# An antibody against an ArsR/SmtB family metalloregulator

The antibody covers a surface of helices, strands and loops on an ArsR/SmtB family transcription factor from Pseudomonadota. Its heavy chain lies over an acidic loop and the nearby strands, while its light chain mainly faces a helix bearing basic and small nonpolar side chains.

Target sequence: MDMKQMEKNSAQAVTVLKAMANERRLQILCLLLETELSVGQLSQQLDLSQSALSQHLAWLRRDGLVDTRKEAQTVYYSLKSREVKALIAVLHQLYCE

Starting antibody Fv: VH: EVQLVQSGAEVKKPGASVKVSCKASGYTFTNYYIHWVRQAPGQGLEWMGRILGGSGNINYAQKFQGRVTMTRDTSISTAYMELSRLRSDDTAVYYCARSSLGYWGQGTLVTVSS VL: QSVLTQPPSVSEAPRQRVTISCSGSSSKMADYVFHWYQQLPGKAPKLLIYYDVARAAGVSDRFSGSKSGTSASLAISGLQSEDEADYYCAAQDSSDGTWVFGGGTKLTVL

Structure prediction before any mutation:
Amino acid sequence: MDMKQMEKNSAQAVTVLKAMANERRLQILCLLLETELSVGQLSQQLDLSQSALSQHLAWLRRDGLVDTRKEAQTVYYSLKSREVKALIAVLHQLYCE
Amino acid sequence: EVQLVQSGAEVKKPGASVKVSCKASGYTFTNYYIHWVRQAPGQGLEWMGRILGGSGNINYAQKFQGRVTMTRDTSISTAYMELSRLRSDDTAVYYCARSSLGYWGQGTLVTVSS
Amino acid sequence: QSVLTQPPSVSEAPRQRVTISCSGSSSKMADYVFHWYQQLPGKAPKLLIYYDVARAAGVSDRFSGSKSGTSASLAISGLQSEDEADYYCAAQDSSDGTWVFGGGTKLTVL
Repeated sequence: MDMKQMEKNSAQAVTVLKAMANERRLQILCLLLETELSVGQLSQQLDLSQSALSQHLAWLRRDGLVDTRKEAQTVYYSLKSREVKALIAVLHQLYCE
Repeated sequence: EVQLVQSGAEVKKPGASVKVSCKASGYTFTNYYIHWVRQAPGQGLEWMGRILGGSGNINYAQKFQGRVTMTRDTSISTAYMELSRLRSDDTAVYYCARSSLGYWGQGTLVTVSS
Repeated sequence: QSVLTQPPSVSEAPRQRVTISCSGSSSKMADYVFHWYQQLPGKAPKLLIYYDVARAAGVSDRFSGSKSGTSASLAISGLQSEDEADYYCAAQDSSDGTWVFGGGTKLTVL
């Protein structure tokens, strides 16, 4: 891997790590492992205000960690990339069991 | 404790349908997928499809599209798989499993014979 | 159609290390996630490794998973007689939610 590619890969990885470096965002990502959940389901599971949850979800969307799917009036969230899924699975293995 | 308990073994004739149930307990049923995987005698595992407990969103394996119907009843935390127009090579143990297939039911033997 | 190819059988001596391969048929499978399952005779499969590398709860660190391109590998170190089983890889297409299993590998500990 040449130096330009290593710098690009590191920047991408740092973006993901920074987005995960918050207790609530990490909890959201762990809950989304293996499934998709609505905003209502996430709010209930985390006991978070709607405004706090929306801010965290906006960060995760902006940085490409989650995808959305609309069904009628409901928005469902899921993990977006293979790398995010693998990282969250390992973190879940180490800390969330 | 997460448990998936399936309905009992069935014997069917070719051309019939079979419906296998999978009752879940020990977790929030609506948060997770239930997958259906079958295994013919002496053969490997074959993924048939999945259904999300809450939304009912479904993905079928292409091989079974048109013959398989997956449903669920959230009031009793139960998923169902129905396979129609049965033939002898549908003889298999049918499993339900949760999400990344980390929790499996005990399996349901379906025998298709004349 | 996406296909996963595993060797039909592998064998190795006790306390040694074995690797089971799982080769994807399509370049699209570079973006898939891979899982590994152990199946003892007469039992339902048991999850060992999910999302390429993560060990499931209660699984010994003798088991490890890796992925390179369209292929995945399961490594088992310190082989024990209890490891004799069938091993399946599975690949998951995250974009459309579909799964495929490999044909399985019978591990014999000699």

All structures and binding effects here are computed, and it would take experiments to confirm them. Antibody residues carry H: or L: for the heavy or light chain and are numbered sequentially along each chain; residues without a prefix belong to the target. Each mutant is made from, and compared with, the best design so far.

## Aromatic residues of the binding loops

What does L:W99F do to a CDR-L3 tryptophan that has no steady contact with the target?

Prediction: The mutant ranks about level with the starting design and is not kept. Phenylalanine makes no steady contact either, so a smaller ring seems tolerable here. L:S94 gains a backbone hydrogen bond to K85 without evident benefit.

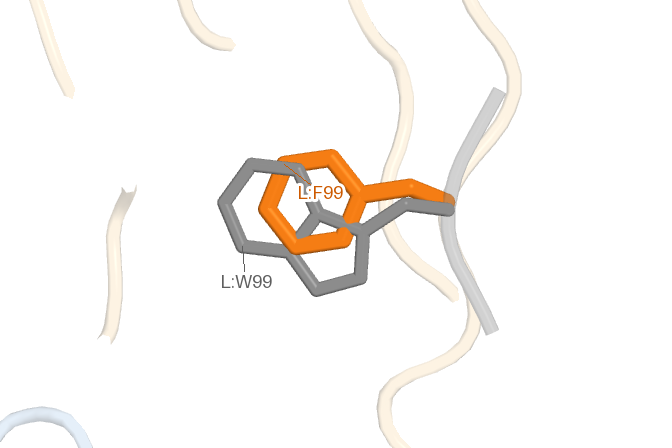
The site of L:W99F has no target residue close enough to draw; close-ups show the old side chain in gray, the new one in orange and target residues in blue. Dashes in these pictures mark polar contacts in a single prediction; a bond that most other predictions lack is treated as absent in the text.

L:Y51 in CDR-L2 rests against L33, K85 and A89 and hydrogen-bonds to the backbone of E34. How does L:Y51H fare?

Prediction: It ranks far lower, and no reliable bound arrangement emerges. Histidine is smaller and more polar, and probably cannot span the gap between loop and helix as tyrosine does.

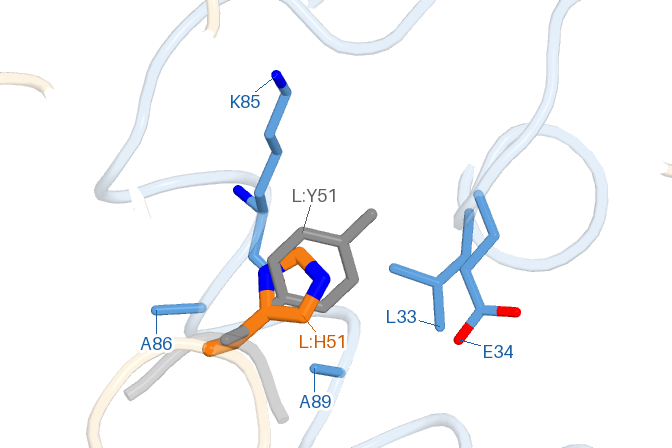
L:Y51H is shown with L33, E34, K85, A86 and A89.

What happens with H:Y33R, which replaces a CDR-H1 ring lying against T35?

Prediction: The effect is strongly negative, and the complex cannot be modelled with confidence. Arginine might seem suited to the flanking E34 and E36, but this spot probably needs a broad, flat ring more than a charge.

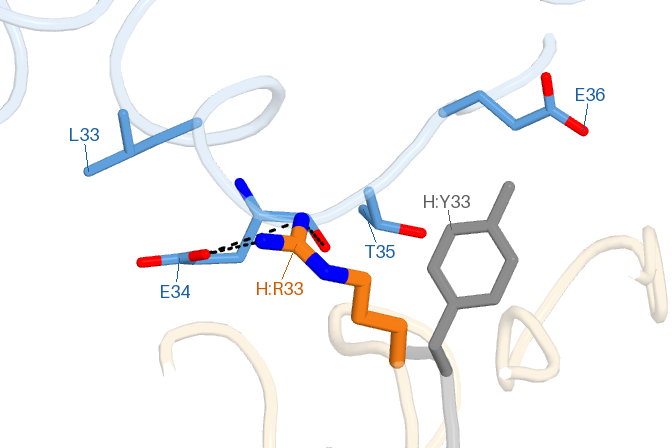
H:Y33R is shown with the target stretch from L33 to E36.

Its neighbour H:Y32 only grazes T35. What follows from H:Y32S?

Prediction: This mutant ranks far lower, with no dependable binding position. So slight a contact does not explain the loss; the ring may instead support the shape of CDR-H1.

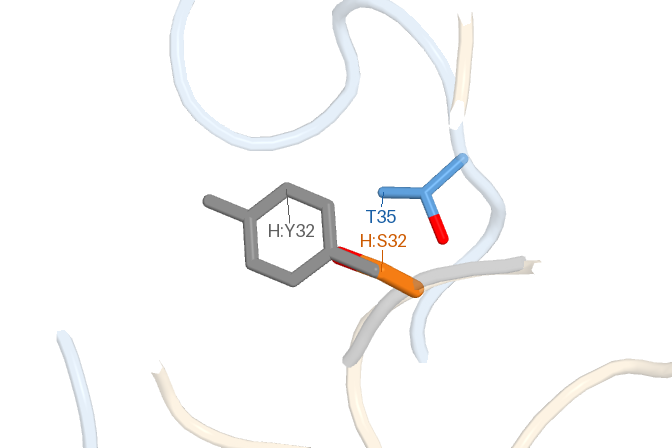
H:Y32S, laid onto the earlier design's pose, is shown with T35.

## The light chain along the target helix

L:V33 in CDR-L1 sits against R82. What does L:V33N change?

Prediction: The effect is positive, and this mutant becomes the best design so far. Asparagine keeps the packing and adds a hydrogen bond to the backbone of R82. The likely advantage is a compact amide that satisfies a polar group, which valine's side chain cannot do.

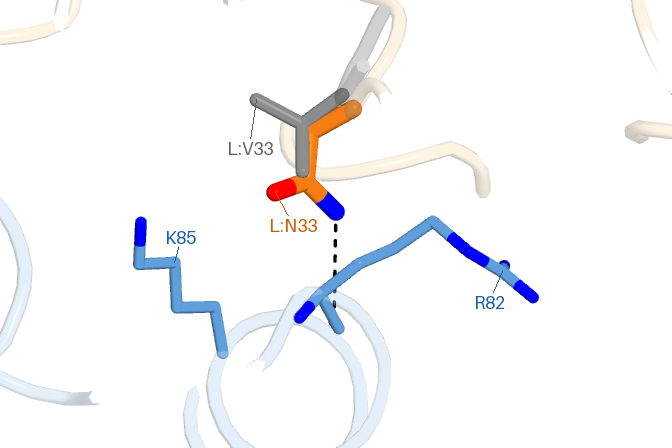
L:V33N is shown with R82 and K85.

With L:N33 in place, L:Y51 touches L33, K85, A86 and A89. How does L:Y51E compare?

Prediction: It ranks far lower and yields no trustworthy complex. Although glutamate could in principle pair with K85, it would put a charge against leucine and alanines, near the acidic E34.

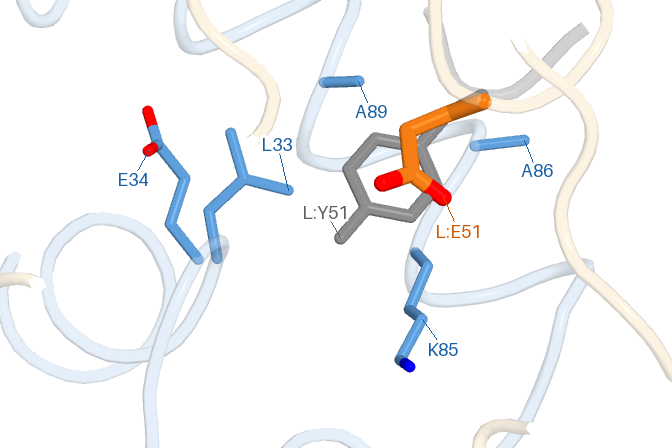
L:Y51E is shown with L33, E34, K85, A86 and A89.

And L:Y51Q, which puts a neutral amide in place of that same ring between L33 and the helix?

Prediction: Again the effect is strongly negative, with the binding position uncertain. Charge alone therefore cannot account for the losses here. Histidine, glutamate and glutamine all lack tyrosine's large, mostly nonpolar face, the likelier requirement.

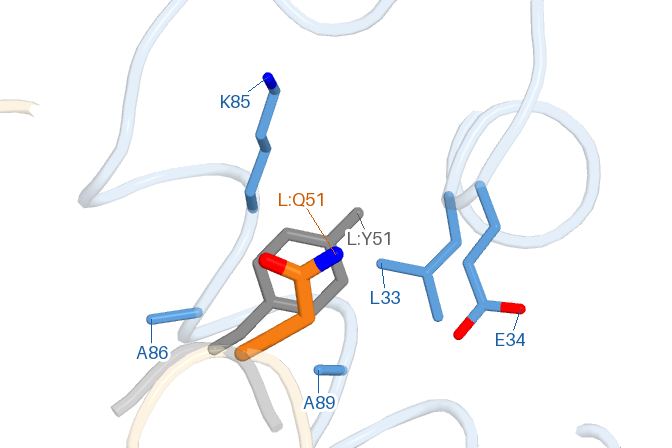
L:Y51Q is shown with L33, E34, K85, A86 and A89.

## CDR-H2 at the acidic loop and strands

H:S55 nestles against Y76. What is the effect of H:S55V?

Prediction: The mutant ranks far lower, and its placement on the target is unresolved. Valine offers more nonpolar surface, but its branched side chain may crowd the site or strain this glycine-rich turn.

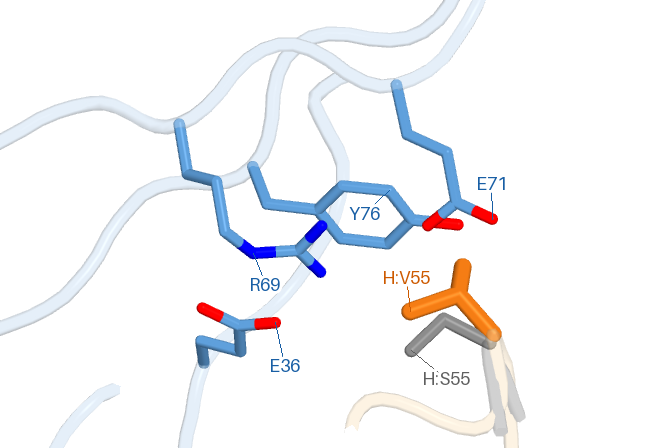
H:S55V, laid onto the earlier design's pose, is shown with E36, R69, E71 and Y76.

How does the design respond to H:L52N, where leucine leans on E36?

Prediction: It ranks higher, so the mutation is carried forward alongside L:V33N. Asparagine hydrogen-bonds to T35, and H:S55 gains a hydrogen bond to E36. A small polar side chain appears to suit this loop better than a hydrophobic one pressed against glutamate.

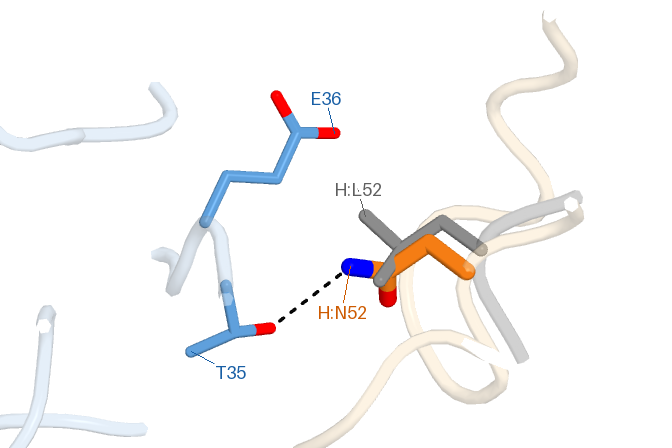
H:L52N is shown with T35 and E36.

H:N57 lies against the positively charged R69. What comes of H:N57D?

Prediction: The effect is negative. Aspartate still touches R69 but forms no salt bridge, and its charge sits close to E36, which probably repels it. Elsewhere, L:Y51 trades packing on E34 for a hydrogen bond to the L33 backbone.

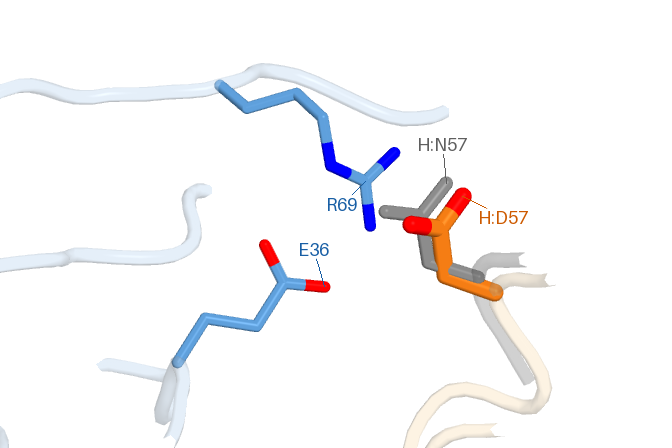
H:N57D is shown with E36 and R69.

## Around R82 and the E34–E36 loop

L:A30 in CDR-L1 hydrogen-bonds to R82 through its own backbone. What does L:A30N do?

Prediction: The ranking hardly moves, and alanine stays. The bond survives, as expected for one that does not use the side chain. L:Y51 makes the same trade as before, which suggests that this shift matters little in itself.

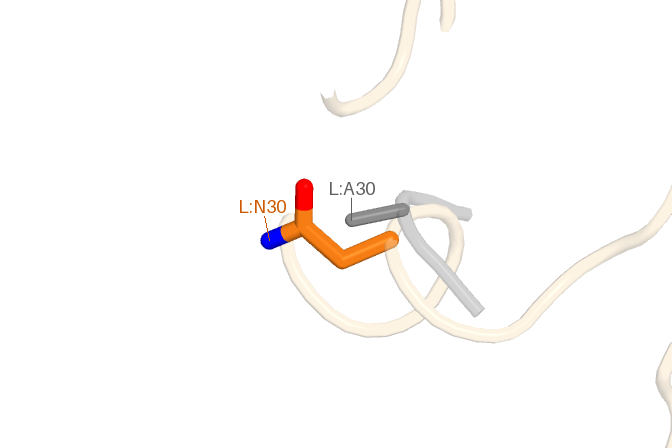
The site of L:A30N is shown, with no target residue close enough to draw.

H:S55 now hydrogen-bonds to E36 as well as touching Y76. How does H:S55T rank?

Prediction: It ranks far lower. Threonine keeps the Y76 contact but loses the bond to E36 despite having a hydroxyl, and the L:Y51 shift recurs. Valine was disfavored even before that bond appeared, so the shared problem is probably branching next to the backbone.

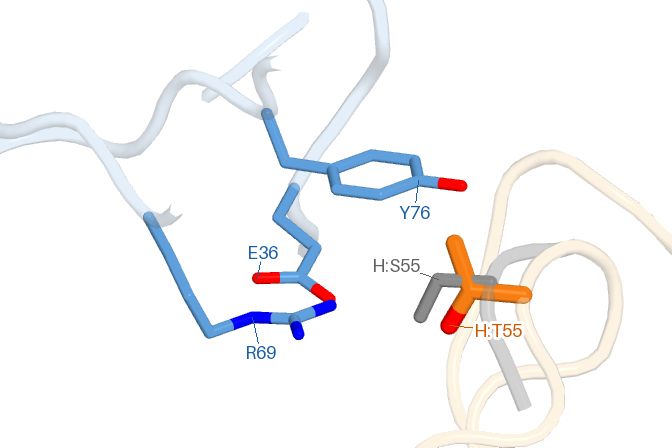
H:S55T is shown with E36, R69 and Y76.

In CDR-H3, H:S100 packs against E34 and hydrogen-bonds to it through both backbone and side chain. What about H:S100A?

Prediction: The effect is roughly neutral, and the mutation is not adopted. Alanine retains the backbone bond and the packing, so the hydroxyl seems dispensable.

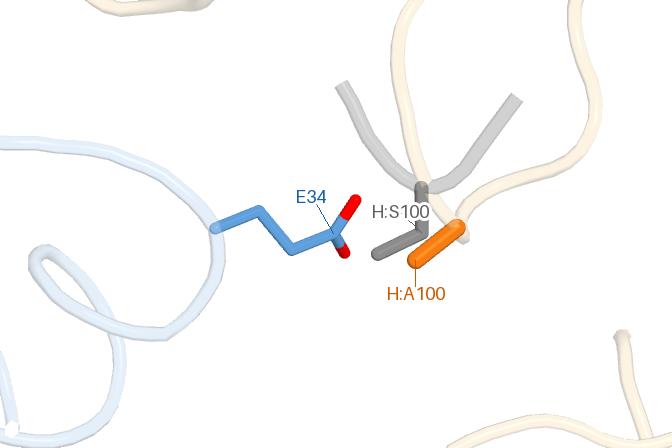
H:S100A is shown with E34.

What does the longer acid of L:D31E do, where aspartate only brushes R82?

Prediction: There is no clear change, so aspartate remains. Glutamate forms no salt bridge with R82 and comes near the like-charged E83, apparently at little cost at this edge of the interface.

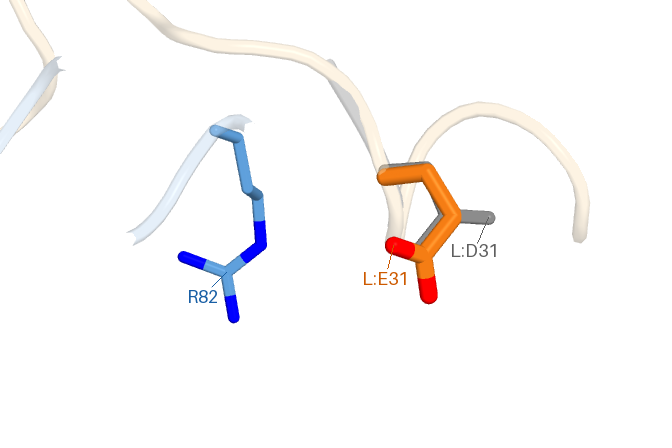
L:D31E is shown with R82.

How does H:Y33V fare, putting a small hydrophobic residue in place of the ring on T35?

Prediction: The effect is strongly negative. Valine scarcely reaches E34 and T35. The H:N31 backbone bond to T35, the H:S55 bond to E36 and the H:S100 packing on E34 all disappear, while L:Y51 gains a bond to the L33 backbone. Taken with the arginine mutant, this suggests that the ring helps seat the heavy chain on the loop.

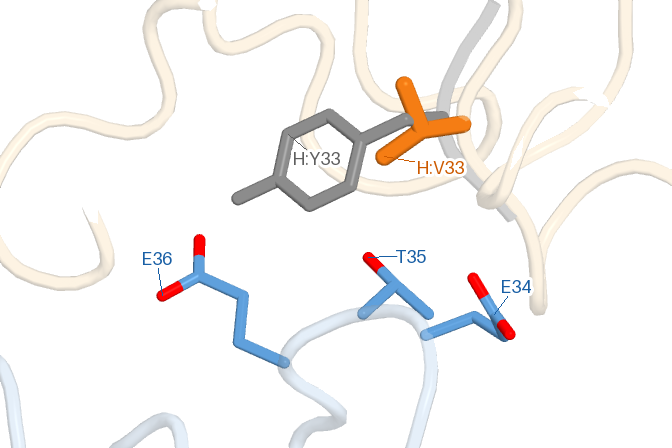
H:Y33V is shown with E34, T35 and E36.

L:N33 packs against R82 and hydrogen-bonds to its backbone. What is the result of L:N33R?

Prediction: The mutant ranks far lower, without a credible bound position. Compared with valine or asparagine, arginine is probably too long, and it brings positive charge close to R82 and K85.

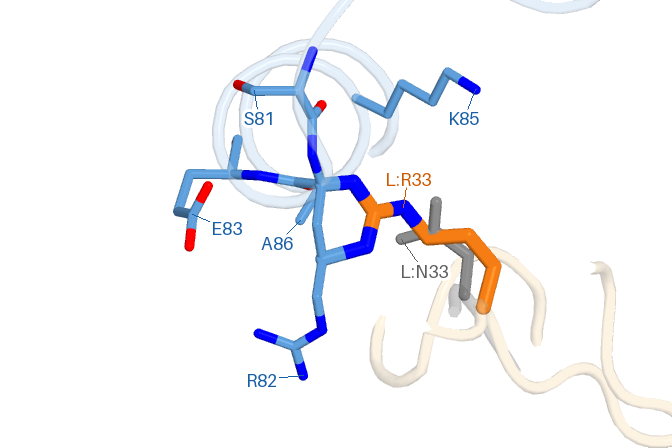
L:N33R is shown with S81, R82, E83, K85 and A86.

## The whole interface

The best design overall is L:V33N/H:L52N. It ranks far higher than the start in predicted binding, and its interface is modelled with confidence.

Final antibody Fv: VH: EVQLVQSGAEVKKPGASVKVSCKASGYTFTNYYIHWVRQAPGQGLEWMGRINGGSGNINYAQKFQGRVTMTRDTSISTAYMELSRLRSDDTAVYYCARSSLGYWGQGTLVTVSS VL: QSVLTQPPSVSEAPRQRVTISCSGSSSKMADYNFHWYQQLPGKAPKLLIYYDVARAAGVSDRFSGSKSGTSASLAISGLQSEDEADYYCAAQDSSDGTWVFGGGTKLTVL

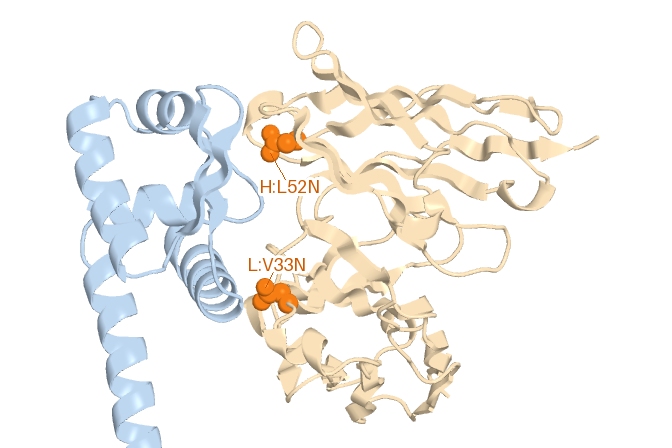
The final complex shows the target in pale blue, the antibody in pale orange and the side chains that differ from the start as orange spheres.

The predictions favor tyrosines at L:51, between L33 and the helix, and at H:33, on T35. Tyrosine also seems needed at H:32, despite its slight contact. Compact, neutral hydrogen-bonding residues complete the fit: asparagine at L:33 for the R82 backbone, asparagine at H:52 for T35, and serine at H:55 for E36 and Y76.

Other modelled contacts go unchallenged by mutation, including the L:D52 salt bridge to R82, H:S99 on E34, H:N31 on T35 and L37, and L:A54 on A89 and V90. L:30, L:31, L:99 and H:100 tolerate the modest changes tried.

The predictions argue against replacing those three tyrosines, placing a branched side chain at H:55, or adding charge beside like charge, as with aspartate at H:57 near E36 or arginine at L:33 near R82 and K85.